User: The target is a bacterial pentapeptide repeat-containing protein.

Target sequence: MEKMRLDGANLQRANFSYAIMQLVNLKGADLMLANLEGAHMHAANLQEANLMLANMQKINLLDADLSGANLQGANLSGAILIKAKFDGATWTDGRICAPGSIGKCL

Starting antibody Fv: VH: QVQLVQSGAEVKKPGASVKVSCKASGFTSTDYFTHWVRQAPGQRLEWMGWIVIELDITIYDAKFQGRVTITRDTSASTAYMELSSLRSEDTAVYYCARNRIEDLYIYVWGQGTLVTVSS VL: DIVMTQSPDSLAVSLGERATINCKSSQSLLRSSNLKKYLAWYQQKPGQPPKLLIYWGSKRYSGVPDRFSGSGSGTDFTLTISSLQAEDVAVYYCKQTFRRNTFGGGTKVEIK

Advisor: All structures and binding effects discussed here are computed predictions, not experimental measurements.

User: Numbering each chain sequentially, the first design combines VH L55F and VL S32G. Leu55 grazes the target's Leu33 and Leu53, and Ser32 grazes its Glu48. What happens?

Advisor: Predicted affinity hardly moves, so the start remains the running best. Phe55 rests against target Leu33, while Gly32 skims Gly8 and Gly28. Hydrogen bonds appear elsewhere, to target Gln12 and Asp7, without a net benefit.

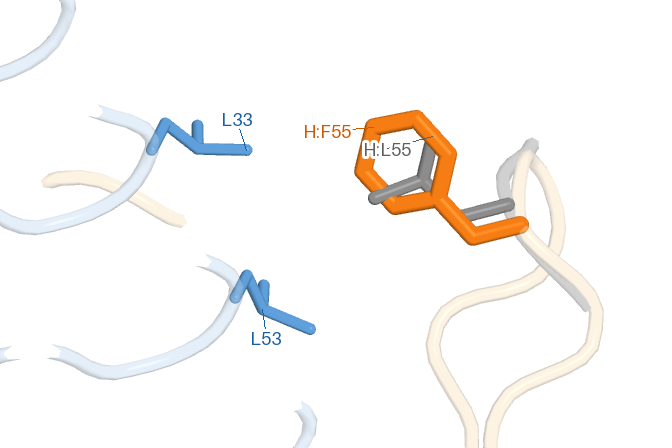
VH L55F beside target Leu33 and Leu53, with the old side chain gray, the new one orange and target residues blue. The close-ups each come from a single predicted structure, whose polar contacts are dashed; a bond that most other predictions lack is treated as absent in the text.

User: What about VL R100K? Arg100 only brushes the target's Gln72, Thr90 and Gly94.

Advisor: The predicted effect is neutral, and the replacement is not kept. Lys100 packs against target Gly94. Other contacts come and go, including a loss of VH aromatic packing on target Met32 and Met52, so the changes may cancel.

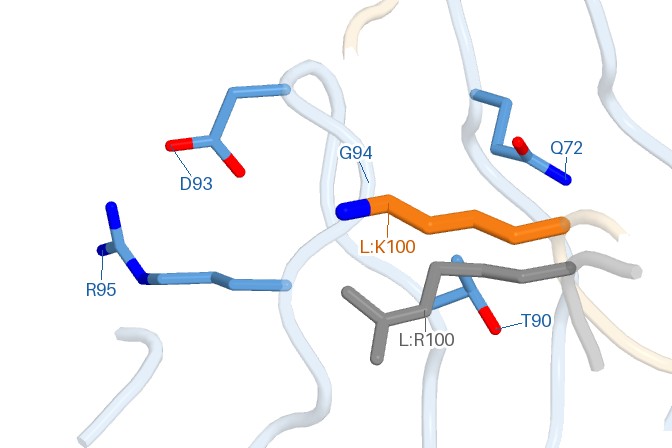
VL R100K near target Gln72, Thr90 and Gly94.

User: VH Asp31, in CDR-H1, forms a salt bridge with target Arg13. How does D31E fare?

Advisor: It is level with the start by the score, and is set aside. Glutamate makes the same bridge, so its extra methylene seems to add little alone.

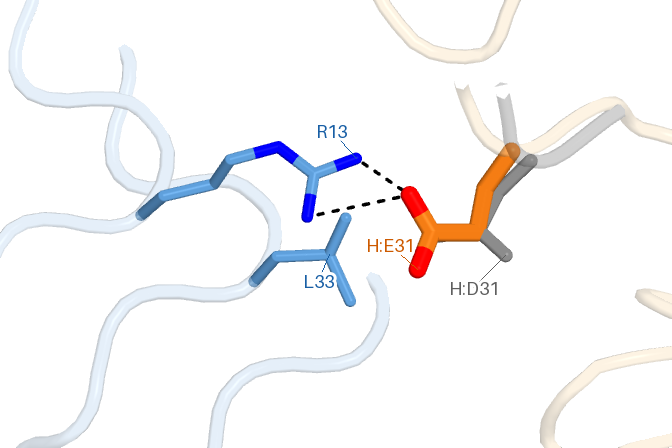
VH D31E with target Arg13 and Leu33.

User: Suppose VH D31E comes with VH I101V. Asp31 pairs with target Arg13, and Ile101, in CDR-H3, lies against Met32 and Leu33.

Advisor: This is predicted to boost binding, and becomes the running best. Glu31 keeps the bridge and reaches target Leu33, while Val101 touches Met32 and Leu53. VH Thr30 now hydrogen-bonds to Arg13, and VH Glu102 bridges to it and touches target Gln12. Since D31E alone is neutral, the smaller valine may let the loops settle around Arg13, though it could need Glu31 to do so.

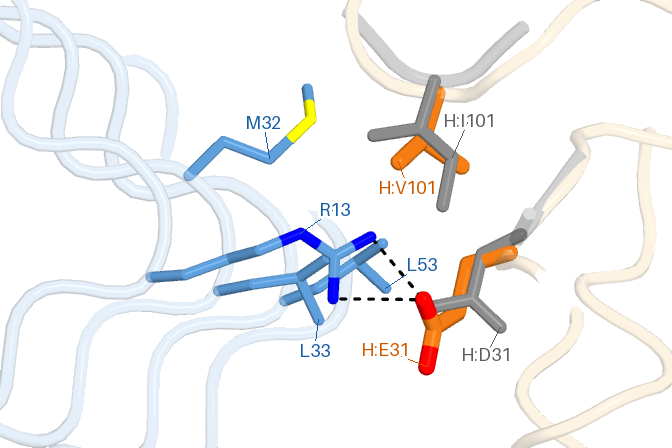
VH I101V and D31E among target Arg13, Met32, Leu33 and Leu53.

User: Next are VL R31K and S32P, in CDR-L1. Arg31 hydrogen-bonds to the backbone of target Glu48, which Ser32 just grazes.

Advisor: Expected affinity stays about the same, and neither is kept. Lys31 bonds to the backbone of target Gly28 instead, and Pro32 has no lasting contact. One backbone bond apparently substitutes for another.

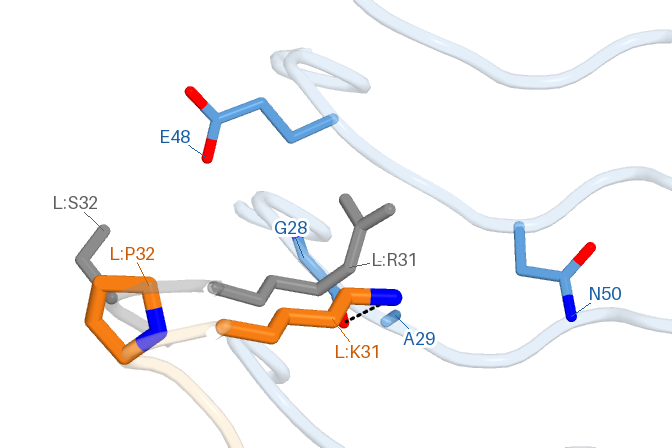
VL R31K and S32P near target Gly28 and Glu48.

User: VH Ile59, in CDR-H2, sits against target Asp93. What does I59F do?

Advisor: Predicted affinity falls sharply. Phe59 touches target Gln72 and Gly94 as well as Asp93, so lost contact is not the explanation. The rigid ring may be too bulky to sit comfortably here.

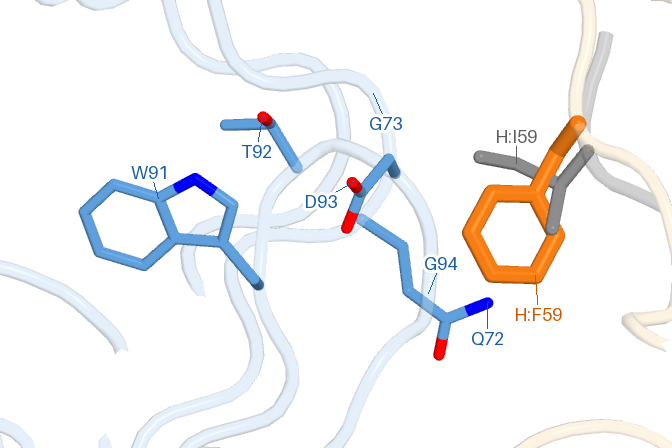
VH I59F against target Gln72, Asp93 and Gly94.

User: In the running best, VL Arg100 of CDR-L3 hydrogen-bonds to the backbone of target Gly94. How about R100G?

Advisor: That design is inferior by the score. Gly100 makes no stable contact with the target. Removing the side chain probably costs the bond, and may also loosen the loop.

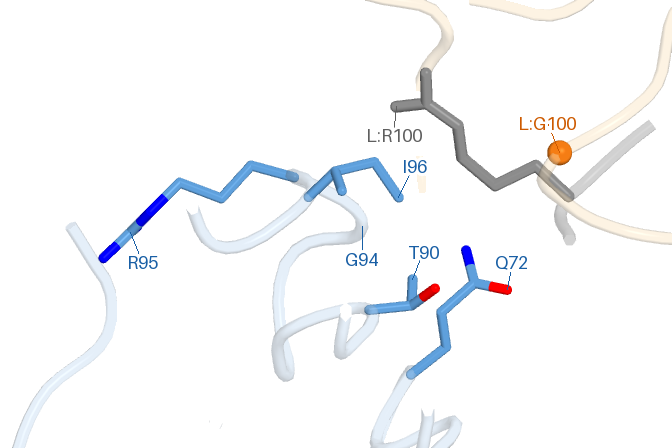
VL R100G near target Gln72, Gly94 and Ile96.

User: And VL R100E, replacing that same Gly94-bonded arginine?

Advisor: It is expected to reduce affinity. Glu100 only skims target Ile96, and VL Arg99 loses its packing there. A carboxylate cannot donate a hydrogen bond to a backbone carbonyl, which may explain the poor fit.

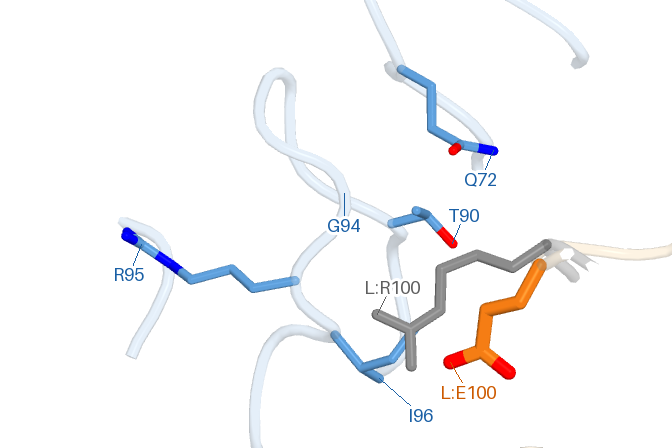
VL R100E near target Gly94, Arg95 and Ile96.

User: Consider VH E102R with VL R99L. Glu102 bridges to target Arg13 and touches Gln12. Arg99 bonds to the backbone of target Gly88 and leans on Ile96.

Advisor: The predicted effect is strongly negative, and no reliable binding pose emerges. Placing arginine opposite target Arg13 could turn attraction into repulsion, but its share of the loss cannot be separated from that of Leu99.

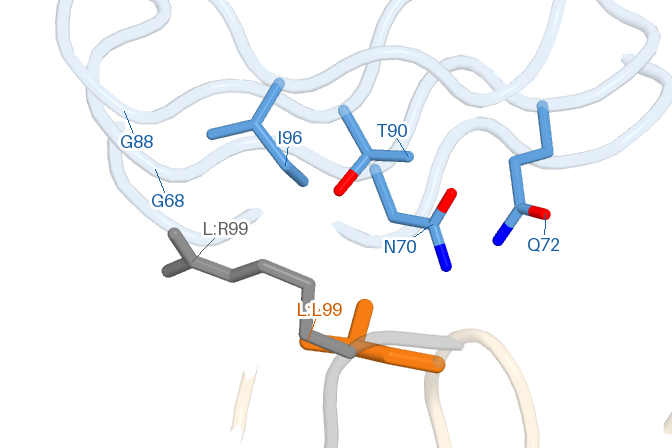
VL R99L laid onto the earlier design's pose, near target Gly88, Thr90 and Ile96.

User: What of VL R100K on the current running best, where Arg100 bonds to the target's Gly94 backbone?

Advisor: Here predicted affinity rises, making this the running best. Lys100 packs on target Gly94 and makes a backbone hydrogen bond with Gln72. VH Ile57 and Ile59 reach target Gly73 and Gln72 respectively, and VL Ser32 bonds to Glu48 as VL Arg31 lets go. VH Glu102 leaves target Gln12. The slimmer cation may allow closer seating, but its earlier neutral result suggests that this depends on the VH replacements.

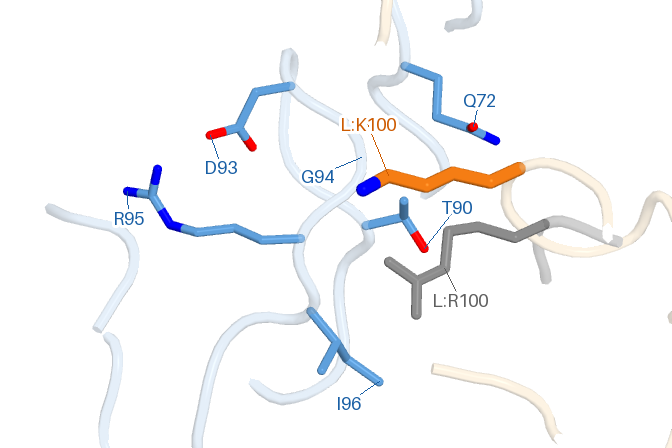
VL R100K with target Gln72, Asp93 and Gly94.

User: VH Phe33 rests on the target's Met52 and Leu53. What is the outcome of F33Y?

Advisor: It is predicted to diminish binding. Tyr33 keeps Leu53 but loses Met52. The added hydroxyl likely suits this greasy patch poorly, or nudges the ring aside.

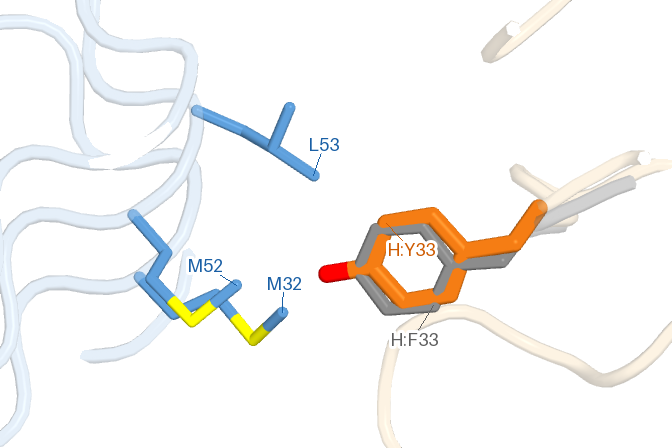
VH F33Y beside target Met32, Met52 and Leu53.

User: Now take VH F33D with VL R99S. Phe33 covers target Met52 and Leu53, while Arg99 lies against Thr90 and Ile96.

Advisor: The pair is far inferior by the score, and the complex cannot be modelled with confidence. Trading a ring for a charge on a hydrophobic patch is a plausible cause, although Ser99 may contribute.

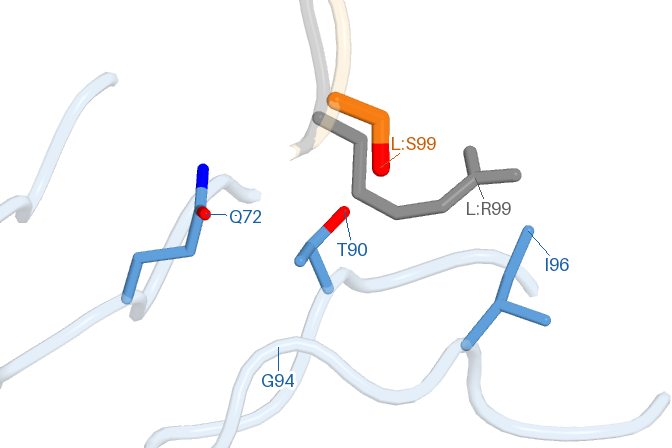
VL R99S superimposed on the earlier design's pose, near target Thr90, Gly94 and Ile96.

User: How do VH E102S and VL S32A do together? Glu102 has its salt bridge to target Arg13, and Ser32 its hydrogen bond to Glu48.

Advisor: Predicted affinity falls. Ser102 merely brushes target Gln12 and Met32, and Ala32 skims Glu48. VL Arg99 gains a bond to target Thr90, but that seems not to offset the lost polar links. Either replacement could be responsible.

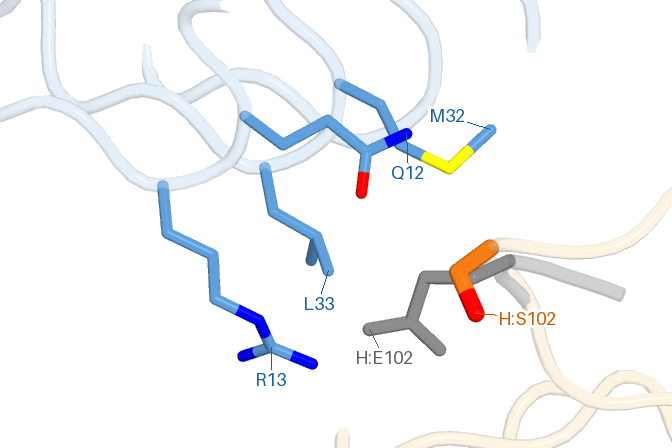
VH E102S near target Gln12, Arg13 and Met32.

User: Another design pairs VH E31Y with VH I57L. Glu31 bridges to target Arg13 and touches Leu33, and Ile57 contacts Leu53 and Gly73.

Advisor: These are expected to reduce affinity greatly, with no dependable pose. Tyrosine cannot form the salt bridge, and leucine branches differently from isoleucine, so either or both may disturb the fit.

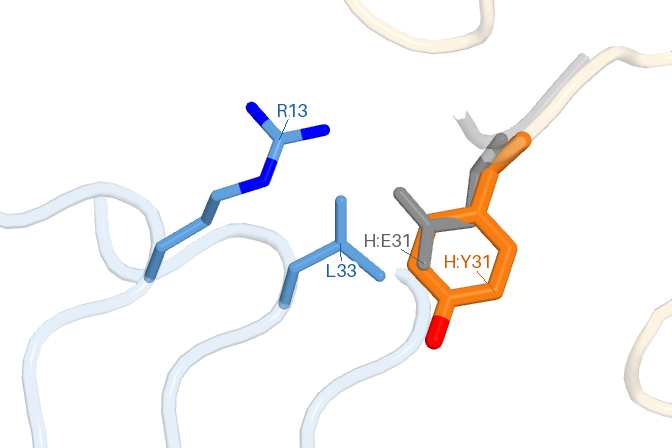
VH E31Y with target Arg13 and Leu33.

User: What about VL R99T? Arg99 packs against the target's Thr90 and Ile96.

Advisor: The predicted effect is positive, and it becomes the running best. Thr99 keeps Ile96 and hydrogen-bonds to the backbone of target Gly94. VL Phe98 gains a backbone bond with target Gln72, while VL Arg31 touches Asn70 and bonds to Thr90. Threonine's compact mix of hydroxyl and methyl probably suits this spot and frees room for its neighbors. Serine and leucine each offer only part of that chemistry, though their designs also carry other replacements.

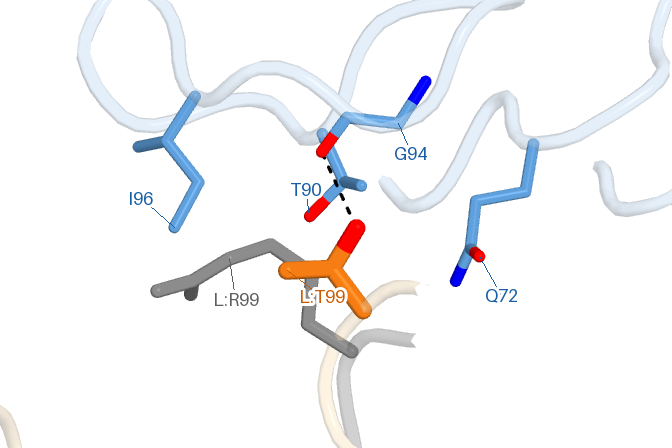
VL R99T among target Gln72, Thr90, Gly94 and Ile96.

User: Which design is best overall?

Advisor: The one carrying VH D31E and I101V with VL R100K and R99T. It is far superior to the start by the score, and its interface is modelled with confidence.

Final sequences: VH: QVQLVQSGAEVKKPGASVKVSCKASGFTSTEYFTHWVRQAPGQRLEWMGWIVIELDITIYDAKFQGRVTITRDTSASTAYMELSSLRSEDTAVYYCARNRVEDLYIYVWGQGTLVTVSS VL: DIVMTQSPDSLAVSLGERATINCKSSQSLLRSSNLKKYLAWYQQKPGQPPKLLIYWGSKRYSGVPDRFSGSGSGTDFTLTISSLQAEDVAVYYCKQTFTKNTFGGGTKVEIK

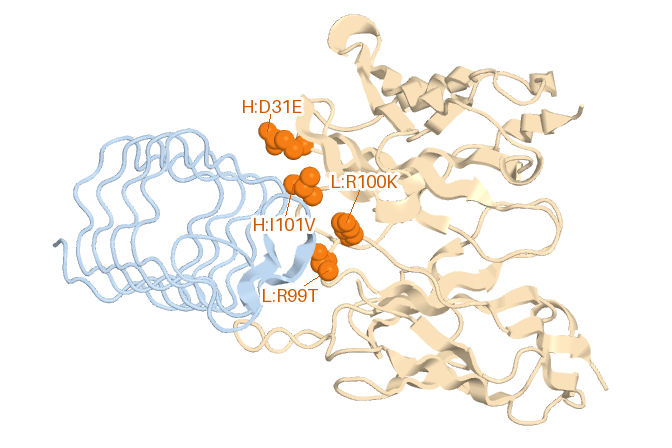
The whole final complex, with the target pale blue, the binder pale orange and side chains that differ from the start as orange spheres.

User: What does this target want from a binder?

Advisor: The predictions favor acidic side chains at VH 31 and 102 around target Arg13, supported by a hydrogen bond from VH Thr30. The target's Met32, Met52 and Leu53 suit a nonpolar cover, built from VH Phe33, Trp50, Val52, Ile57, Val101 and Leu104.

Around target Gln72, Gly94 and Ile96, they favor close packing and backbone hydrogen bonds, with threonine at VL 99, lysine at VL 100 once the VH replacements are present, and isoleucine at VH 59. VH 55 and VL 31 and 32 appear more tolerant in the backgrounds where they vary without a loss.

They disfavor phenylalanine at VH 59, polar groups at VH 33, and glycine or glutamate at VL 100. Removing either acid facing Arg13 also looks risky, though that evidence comes only from paired replacements.